The starting design was a nanobody (VHH) of 114 residues, modelled against an immunity protein 63 domain-containing protein from Clostridium.

Target sequence: MNTIQELEAWLVKNCYSFQELTIGHHFAPEGIVIEEDGNRFNWCYSERGNKRILKSFDSEKELVDYAMDQLTADKWYKAHIIAFTFDEEKIKELEAYLSERKIGYERNDIPNYTKGRPAYRIFVFGCDIKKTEHLKARYMYA

Starting nanobody sequence: QVQLVESGGGLVQAGGSLRLSCAASGSILSKNIVGWYRQAPGKQRELVAAINFLGDIYYADSVKGRFTLSRDNAKNTVYLQMNSLKPEDTAVYYCNVVRIRQYWGQGTQVTVSS

Predicted structure:
């Protein structure tokens, strides 16, 4: 794998979420930016339109190799939210459903999201999104 | 990448005060949900105080009236002022910020001796 285009295709094939990653045709408002800028190949962090270079490489392959190491070491780059609810019974229902089917998931609740109410969230990882995306209709913003 | 660094912990006598700081790169601590958690030996990590994206502040009952959370957007820093400390406040204190995922600091030890 030698190019940013090839890396992007690989990330799509492996069901990366692009929620914290800008590469090629995928854009995230905040997070990592993988880019070519002139004769440099950069691994950057972007926040609210402000971008800073974290690492810079002379070759595209060096950037791609570095990015592969970073993106494969951190499962949260392939995290997909499938539940966001204030209803604790709904989140428990979804946990039972996922456990029965042996689908790996993580709770990631937000305490005090609104006055006096936590927000309950569930994420799945990688291509398990293909098995679970249909669940969003019942569990997102419910 | 997001990095959170807690500081200000230490050893203090009961009835004393400490001020914890949580610093982050960039501006991640402004307008996001930020919390302080603590974990005592043999116990589960518990929420101590949090500020949501609207600026509403929550305190656990065990610290209400003694602890004050504040946010300094200019310094990209969140503070926990801890007054009237008790031995049961002894714990590692963690800063947390919520985005897509939650980010955690390494923690700072607070020890309250009798």
């Amino acid at each position: 794998m030698n190019t940013i285009q090839e890396l992007e295709a690989w990330l799509v094939k492996n069901c990366y979420s692009f929620q914290e990653l800008t590469i090629g045709h995928h854009f995230a408002p905040e997070g990592i930016v993988i880019e070519e800028d002139g004769n440099r190949f950069n691994w950057c962090y972007s926040e609210r339109g402000n971008k800073r270079i974290l690492k810079s490489f002379d070759s595209e392959k060096e950037l791609v190799d570095y990015a592969m190491d970073q993106l494969t070491a951190d499962k949260w780059y392939k995290a997909h939210i499938i539940a966001f609810t204030f209803d604790e019974e709904k989140i428990k229902e979804l946990e039972a459903y996922l456990s029965e089917r042996k689908i790996g998931y993580e709770r990631n609740d937000i305490p005090n999201y609104t006055k006096g109410r936590p927000a309950y969230r569930i994420f799945v990882f990688g291509c398990d999104i293909k098995k679970t995306e249909h669940l969003k209709a019942r569990y997102m913003y419910a | 990448q997001v990095q959170l660094v807690e500081s200000g912990g230490g050893l203090v006598q009961a009835g004393g005060s400490l001020r914890l700081s949580c610093a982050a790169s960039g501006s991640i601590l402004s307008k996001n949900i930020v919390g302080w958690y603590r974990q005592a030996p043999g116990k589960q990590r518990e929420l101590v105080a949090a500020i949501n994206f609207l600026g509403d502040i929550y305190y656990a009952d065990s610290v209400k009236g003694r602890f004050t959370l504040s946010r300094d957007n200019a310094k990209n820093t969140v503070y926990l002022q801890m007054n009237s400390l008790k031995p049961e406040d002894t714990a590692v204190y963690y800063c947390n910020v919520v985005r897509i995922r939650q980010y955690w600091g390494q923690g700072t030890q607070v020890t309250v001796s009798s």

All structures and binding effects described here were computed, and none was measured. Residues are numbered sequentially along each chain, without an antibody numbering scheme.

All three of the nanobody's binding loops met the target. In CDR1, S27 and I28 hydrogen-bonded to target E47, and S30 to target R48. Binder I33, Y37, L47, N52, F53, Y58 and V98 gathered around the target loop running from I110 to Y113. In CDR3, R99 formed a salt bridge with target E30, I100 rested against target Q19 and E20, and R101 paired with target E20 and D74. Binder Q102 and Y103 hydrogen-bonded to target N108 and E20, respectively.

Each variant was compared with the parent, meaning the best design up to that point.

## Variant 1: position 100

Substituting I to F at position 100, in CDR3, gave a predicted gain in binding. Isoleucine had touched target Q19 and E20, with its backbone hydrogen-bonded to target R121. Phenylalanine kept these contacts and also reached target A79 and F123, while neighbouring binder R101 settled against E20. The larger ring probably covered nonpolar surface that isoleucine had left unused. This variant became the parent.

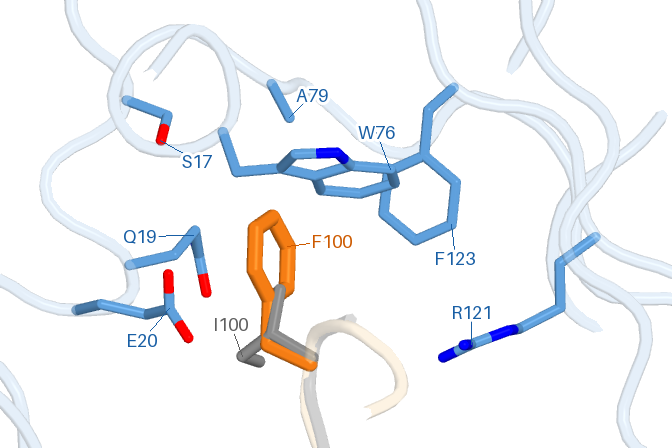
I to F at position 100, with the old side chain in gray, the new one in orange, and target residues including Q19, E20, A79 and F123 in blue. Only one of the repeated predictions is pictured each time, with dashes for its possible hydrogen bonds; some don't hold up in repeat predictions, and the text doesn't count them.

## Variant 2: positions 99 and 100

With R to Y at position 99 and F to S at position 100, the nanobody was predicted to bind far worse. The model could not place it reliably, so there were no new contacts to interpret. In the parent, R99 had a salt bridge to target E30 and a hydrogen bond to target Y45, while F100 lay against target A79 and F123. Losing either the charge or the ring could have been costly, and the pair could not be separated here. Both substitutions were dropped.

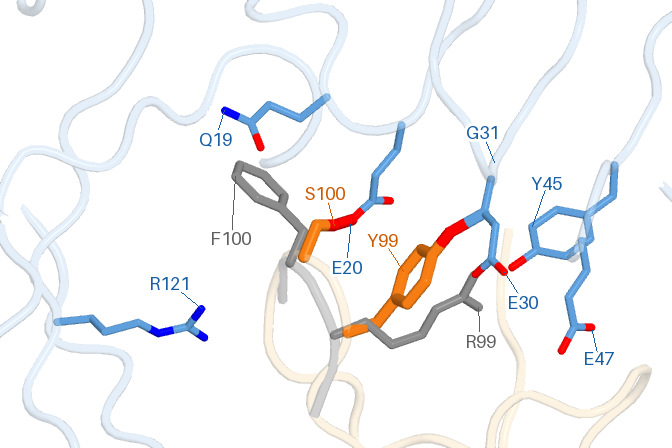
R to Y at position 99 and F to S at position 100, with target Q19, E20, E30, Y45 and R121.

## Variant 3: positions 99 and 101

Combining R to G at position 99 with R to F at position 101 produced a large predicted loss, again without a trustworthy binding pose. The parent's arginines had engaged acidic target residues: R99 paired with E30, and R101 with E20 and D74. Neither glycine nor phenylalanine can form a salt bridge, so the loss of charge pairing was a plausible cause, although each position's share was unknown. The parent stayed as it was.

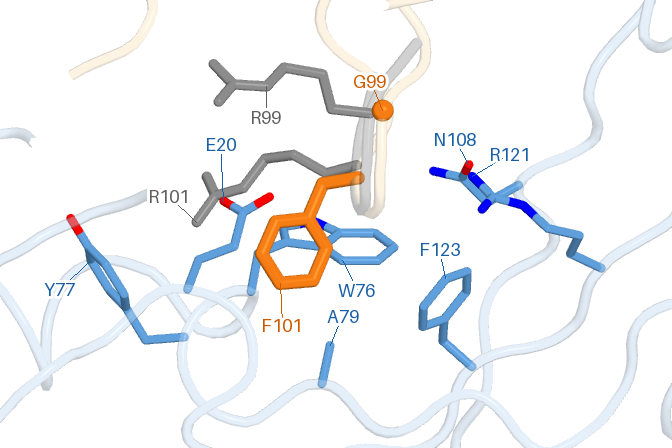
R to G at position 99 and R to F at position 101, with target residues including E20, W76 and Y77.

## Variant 4: position 58

Y to D at position 58, in CDR2, left predicted binding about the same. Tyrosine had leaned on target N112 and G116. Aspartate instead lay against target K115 and hydrogen-bonded to the backbone of G116. The new polar contact may have compensated for the ring, or this position may simply have contributed little. Y58 was retained.

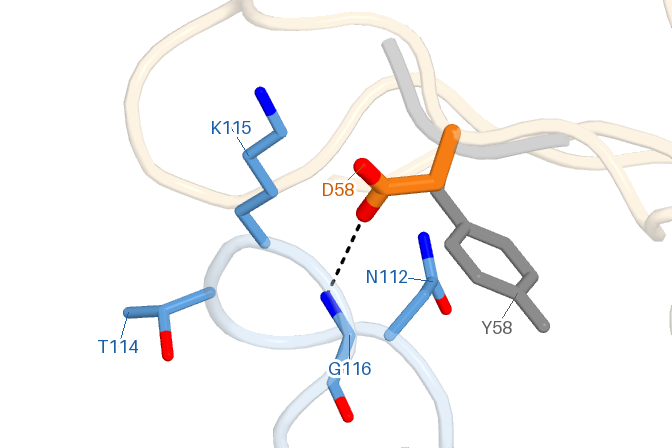
Y to D at position 58, beside target N112, K115 and G116.

## Variant 5: position 100

F to Y at position 100 was expected to have little effect on affinity. Tyrosine preserved the contacts of phenylalanine, touched target I81, and added hydrogen bonds to the backbone of target A79 and I81. Elsewhere, binder Y37 lost contact with target P111. A hydroxyl must give up its bonds to water when it enters an interface, which may explain why the added hydrogen bonds brought no clear advantage. The parent kept F100.

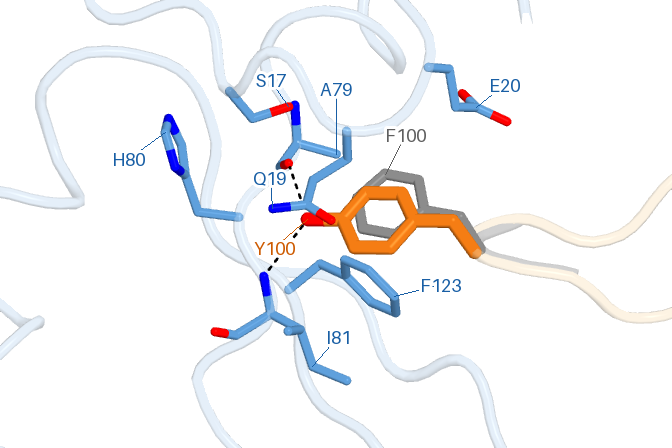
F to Y at position 100, with target Q19, E20, A79, I81 and F123.

## Variant 6: positions 50 and 99

Together, A to I at position 50 and R to K at position 99 were predicted to stabilize the complex. In CDR2, alanine had touched target N112 and bonded to it through the backbone. Isoleucine did the same and extended to target P111, a suitable partner for a nonpolar side chain, while binder Y37 lost its own contact with P111. Lysine gave up arginine's hydrogen bond to target Y45 but formed salt bridges with both E30 and E47 of the target.

Elsewhere, binder V2 met target Y45, K31 met target R48, and the backbone of D56 bonded to target N112. Closer nonpolar contact and wider charge pairing were both reasonable explanations, but neither substitution was tested alone. Both were carried forward with F100 in the new parent.

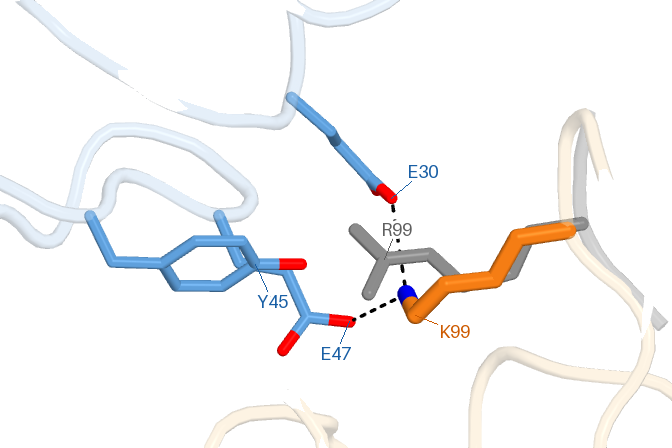
R to K at position 99, with target E30, Y45 and E47.

## Variant 7: position 26

Predicted affinity was essentially unchanged by G to F at position 26, in CDR1. Glycine had offered a backbone hydrogen bond to target Y45. Phenylalanine lost that bond and laid its ring against target Y45, E47 and R52. The exchange appeared to be roughly even, a reminder that covering more of a target need not improve a design. G26 remained.

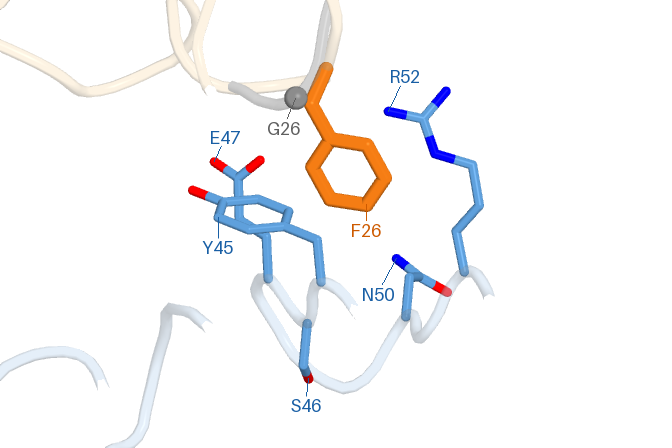
G to F at position 26, near target Y45, E47 and R52.

## Variant 8: position 28

After I to S at position 28, the nanobody was about as likely to bind as the parent, by the model. Isoleucine had rested against target E47 and R48. Serine lost those contacts but kept the backbone hydrogen bond to E47. Binder S27 traded a backbone bond to E47 for one through its side chain, N52 gained contact with target N112, and V2 left target Y45. The result suggested that bulk at position 28 was dispensable. The substitution was not adopted.

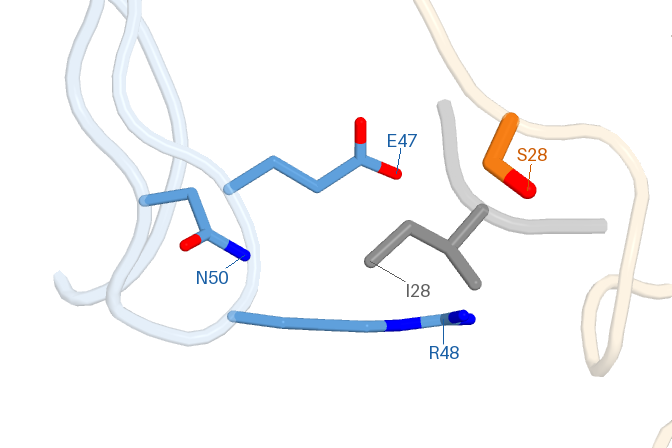
I to S at position 28, next to target E47 and R48.

## Variant 9: position 99

K to Y at position 99 was expected to reduce affinity. Lysine had bridged target E30 and E47, whereas tyrosine only lay against E30. Binder I50 also lost contact with target P111, though S27 gained a hydrogen bond to target E47. Because this substitution was made alone, it gave direct support to the inference that these glutamates favored a positive charge over a neutral ring. The parent kept K99.

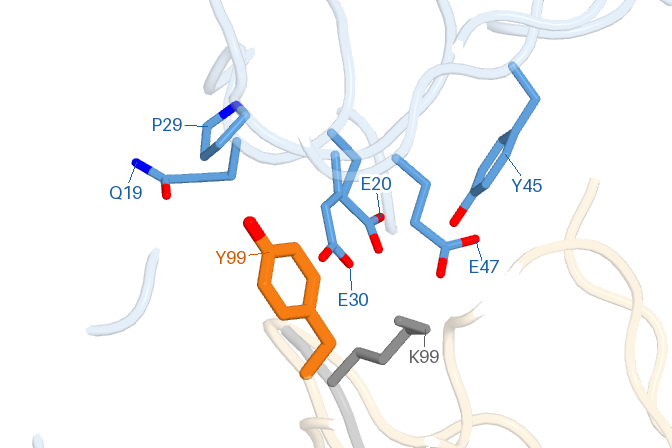
K to Y at position 99, with target residues including E30, Y45 and E47.

## Variant 10: positions 28 and 100

The variant carrying I to L at position 28 and F to I at position 100 was predicted to bind worse. Leucine held the backbone bond to target E47 but lost the side-chain contacts with E47 and R48. Isoleucine at 100 still touched target E20 and F123 and bonded to R121, but no longer reached Q19 or A79. Hydrogen bonds gained by binder S27 and K99 evidently did not compensate.

Position 100 was the likelier cause, since isoleucine had already fared worse than phenylalanine there in variant 1, and position 28 had tolerated serine. Leucine itself was never tested alone, however. Neither substitution was kept.

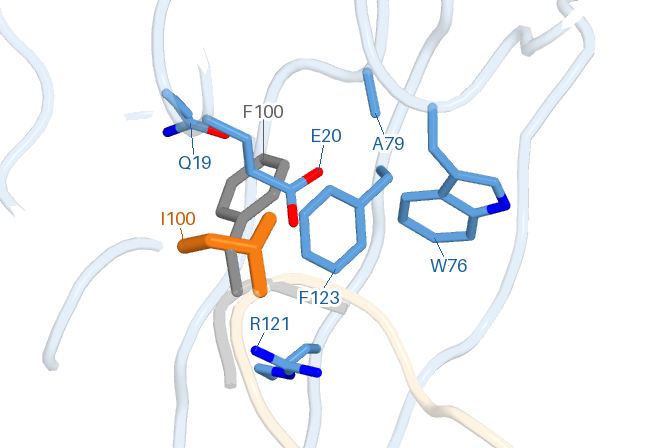
F to I at position 100, with target Q19, E20, A79, R121 and F123.

## Variant 11: positions 32 and 103

N to G at position 32, paired with Y to P at position 103, was predicted to destabilize the complex severely. No dependable pose emerged. In the parent, N32 of CDR1 had only grazed target E47, while Y103 of CDR3 hydrogen-bonded to target E20. Proline could not supply that side-chain bond. Both substitutions could also have disturbed the loops themselves, since glycine loosens a backbone and proline restricts it. The cause remained unresolved, and the parent was retained.

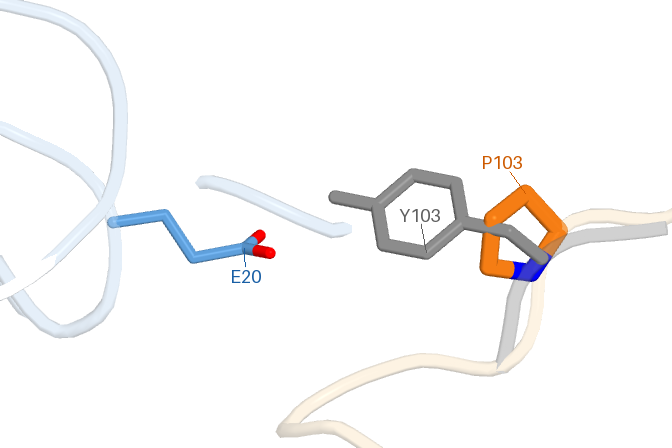
Y to P at position 103, with target E20.

## Variant 12: positions 99 and 103

K to Y at position 99 together with Y to F at position 103 led to a large predicted loss. The salt bridges to target E30 and E47 disappeared, and Y99 instead lay against target E20 and hydrogen-bonded to it. F103, lacking the hydroxyl that had bonded to E20, made only marginal contact there. Binder S25 picked up a hydrogen bond to target R52.

The loss exceeded that of Y99 alone in variant 9, suggesting that the Y103 hydroxyl mattered, at least once the lysine was gone. Both substitutions were discarded.

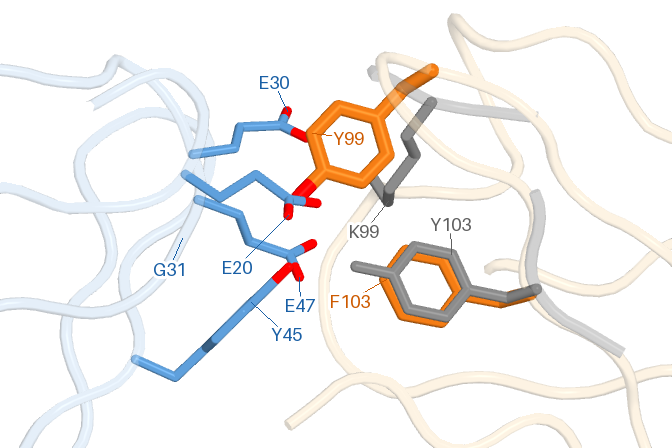
K to Y at position 99 and Y to F at position 103, with target E20, E30 and E47.

## Variant 13: position 100

F to H at position 100 made the nanobody less likely to bind, by the model. Histidine kept the contacts with target Q19, E20 and F123 and the backbone bond to R121, but fell short of A79. Its ring is smaller and more polar than that of phenylalanine. Both phenylalanine and tyrosine had reached A79, whereas isoleucine and histidine had not, so this site appeared to favor a larger aromatic ring. F100 stayed.

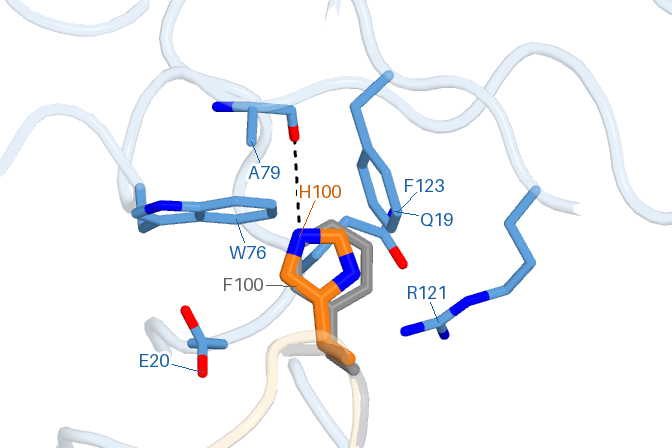
F to H at position 100, with target Q19, E20, A79 and F123.

## Variant 14: position 56

D to T at position 56, in CDR2, made no appreciable difference to predicted binding. Both residues hydrogen-bonded to target N112 through the backbone, which probably explained the tolerance. Around them, binder N52 gained contact with target N112 and Y113, S27 bonded to target E47, and V2 lost target Y45. The parent kept D56.

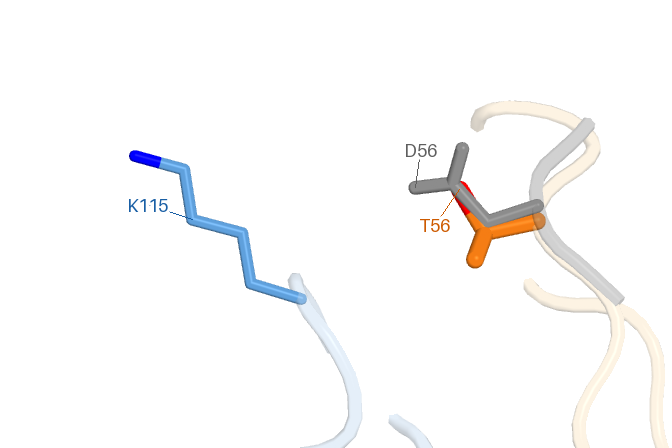
D to T at position 56, near target K115.

## Variant 15: position 102

Q to P at position 102, in CDR3, was expected to enhance affinity. Glutamine had touched target N108 and hydrogen-bonded to it and to the backbone of target D109. Proline surrendered those bonds, stayed against N108 and added contact with target W76. Binder F100 now also reached target I81. Proline rings often sit well against aromatic side chains, and a stiffer backbone may have helped hold CDR3 in its bound shape. This substitution was carried forward.

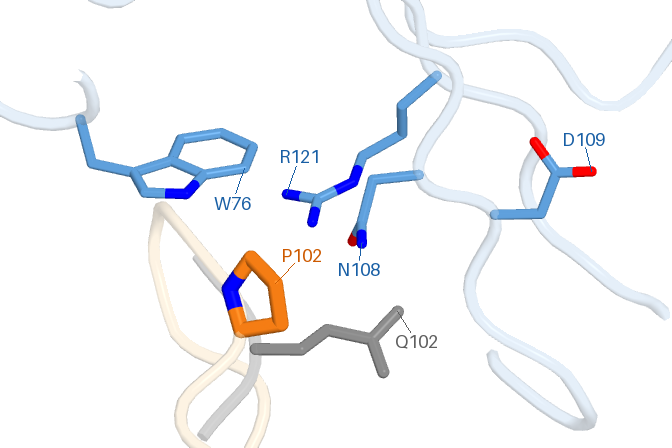
Q to P at position 102, with target W76, N108 and D109.

## The resulting design

Variant 15 was the best design overall. It combined A to I at position 50, R to K at position 99, I to F at position 100 and Q to P at position 102. It was predicted to bind far better than the starting nanobody, with a confidently modelled interface.

Final nanobody sequence: QVQLVESGGGLVQAGGSLRLSCAASGSILSKNIVGWYRQAPGKQRELVAIINFLGDIYYADSVKGRFTLSRDNAKNTVYLQMNSLKPEDTAVYYCNVVKFRPYWGQGTQVTVSS

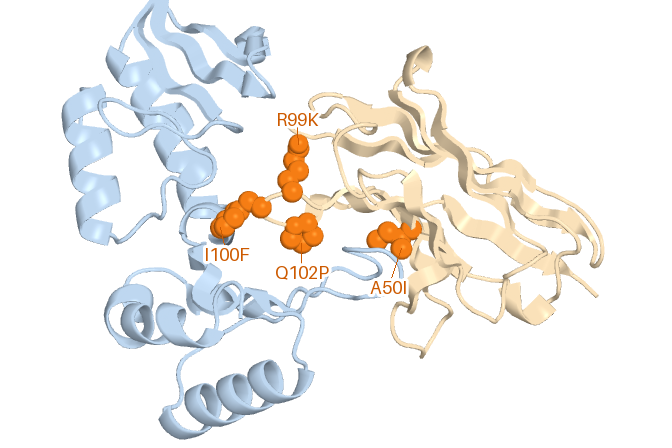
The whole final complex, with the target in pale blue, the nanobody in pale orange, and side chains that differ from the start as orange spheres.

## What this target wants from a binder

The predictions placed the most weight on CDR3. They favored a positive charge at binder position 99 for target E30 and E47, phenylalanine or tyrosine at 100 to reach target A79 and F123, and proline at 102 against target W76. They also supported keeping R101 for target E20 and D74, and the Y103 hydroxyl for E20, though those positions were changed only in combination with others. Isoleucine at 50 appeared to suit the target loop at P111 and N112, with the same reservation. Positions 26, 28, 56 and 58 each tolerated a substitution without a clear predicted benefit.

The predictions argued against removing the positive charges from CDR3, placing a smaller side chain at 100, or giving up the hydrogen bond from 103. They favored charges matched to the target's acidic residues and well-fitted rings against its nonpolar surface, while extra hydrogen bonds alone did not ensure a gain.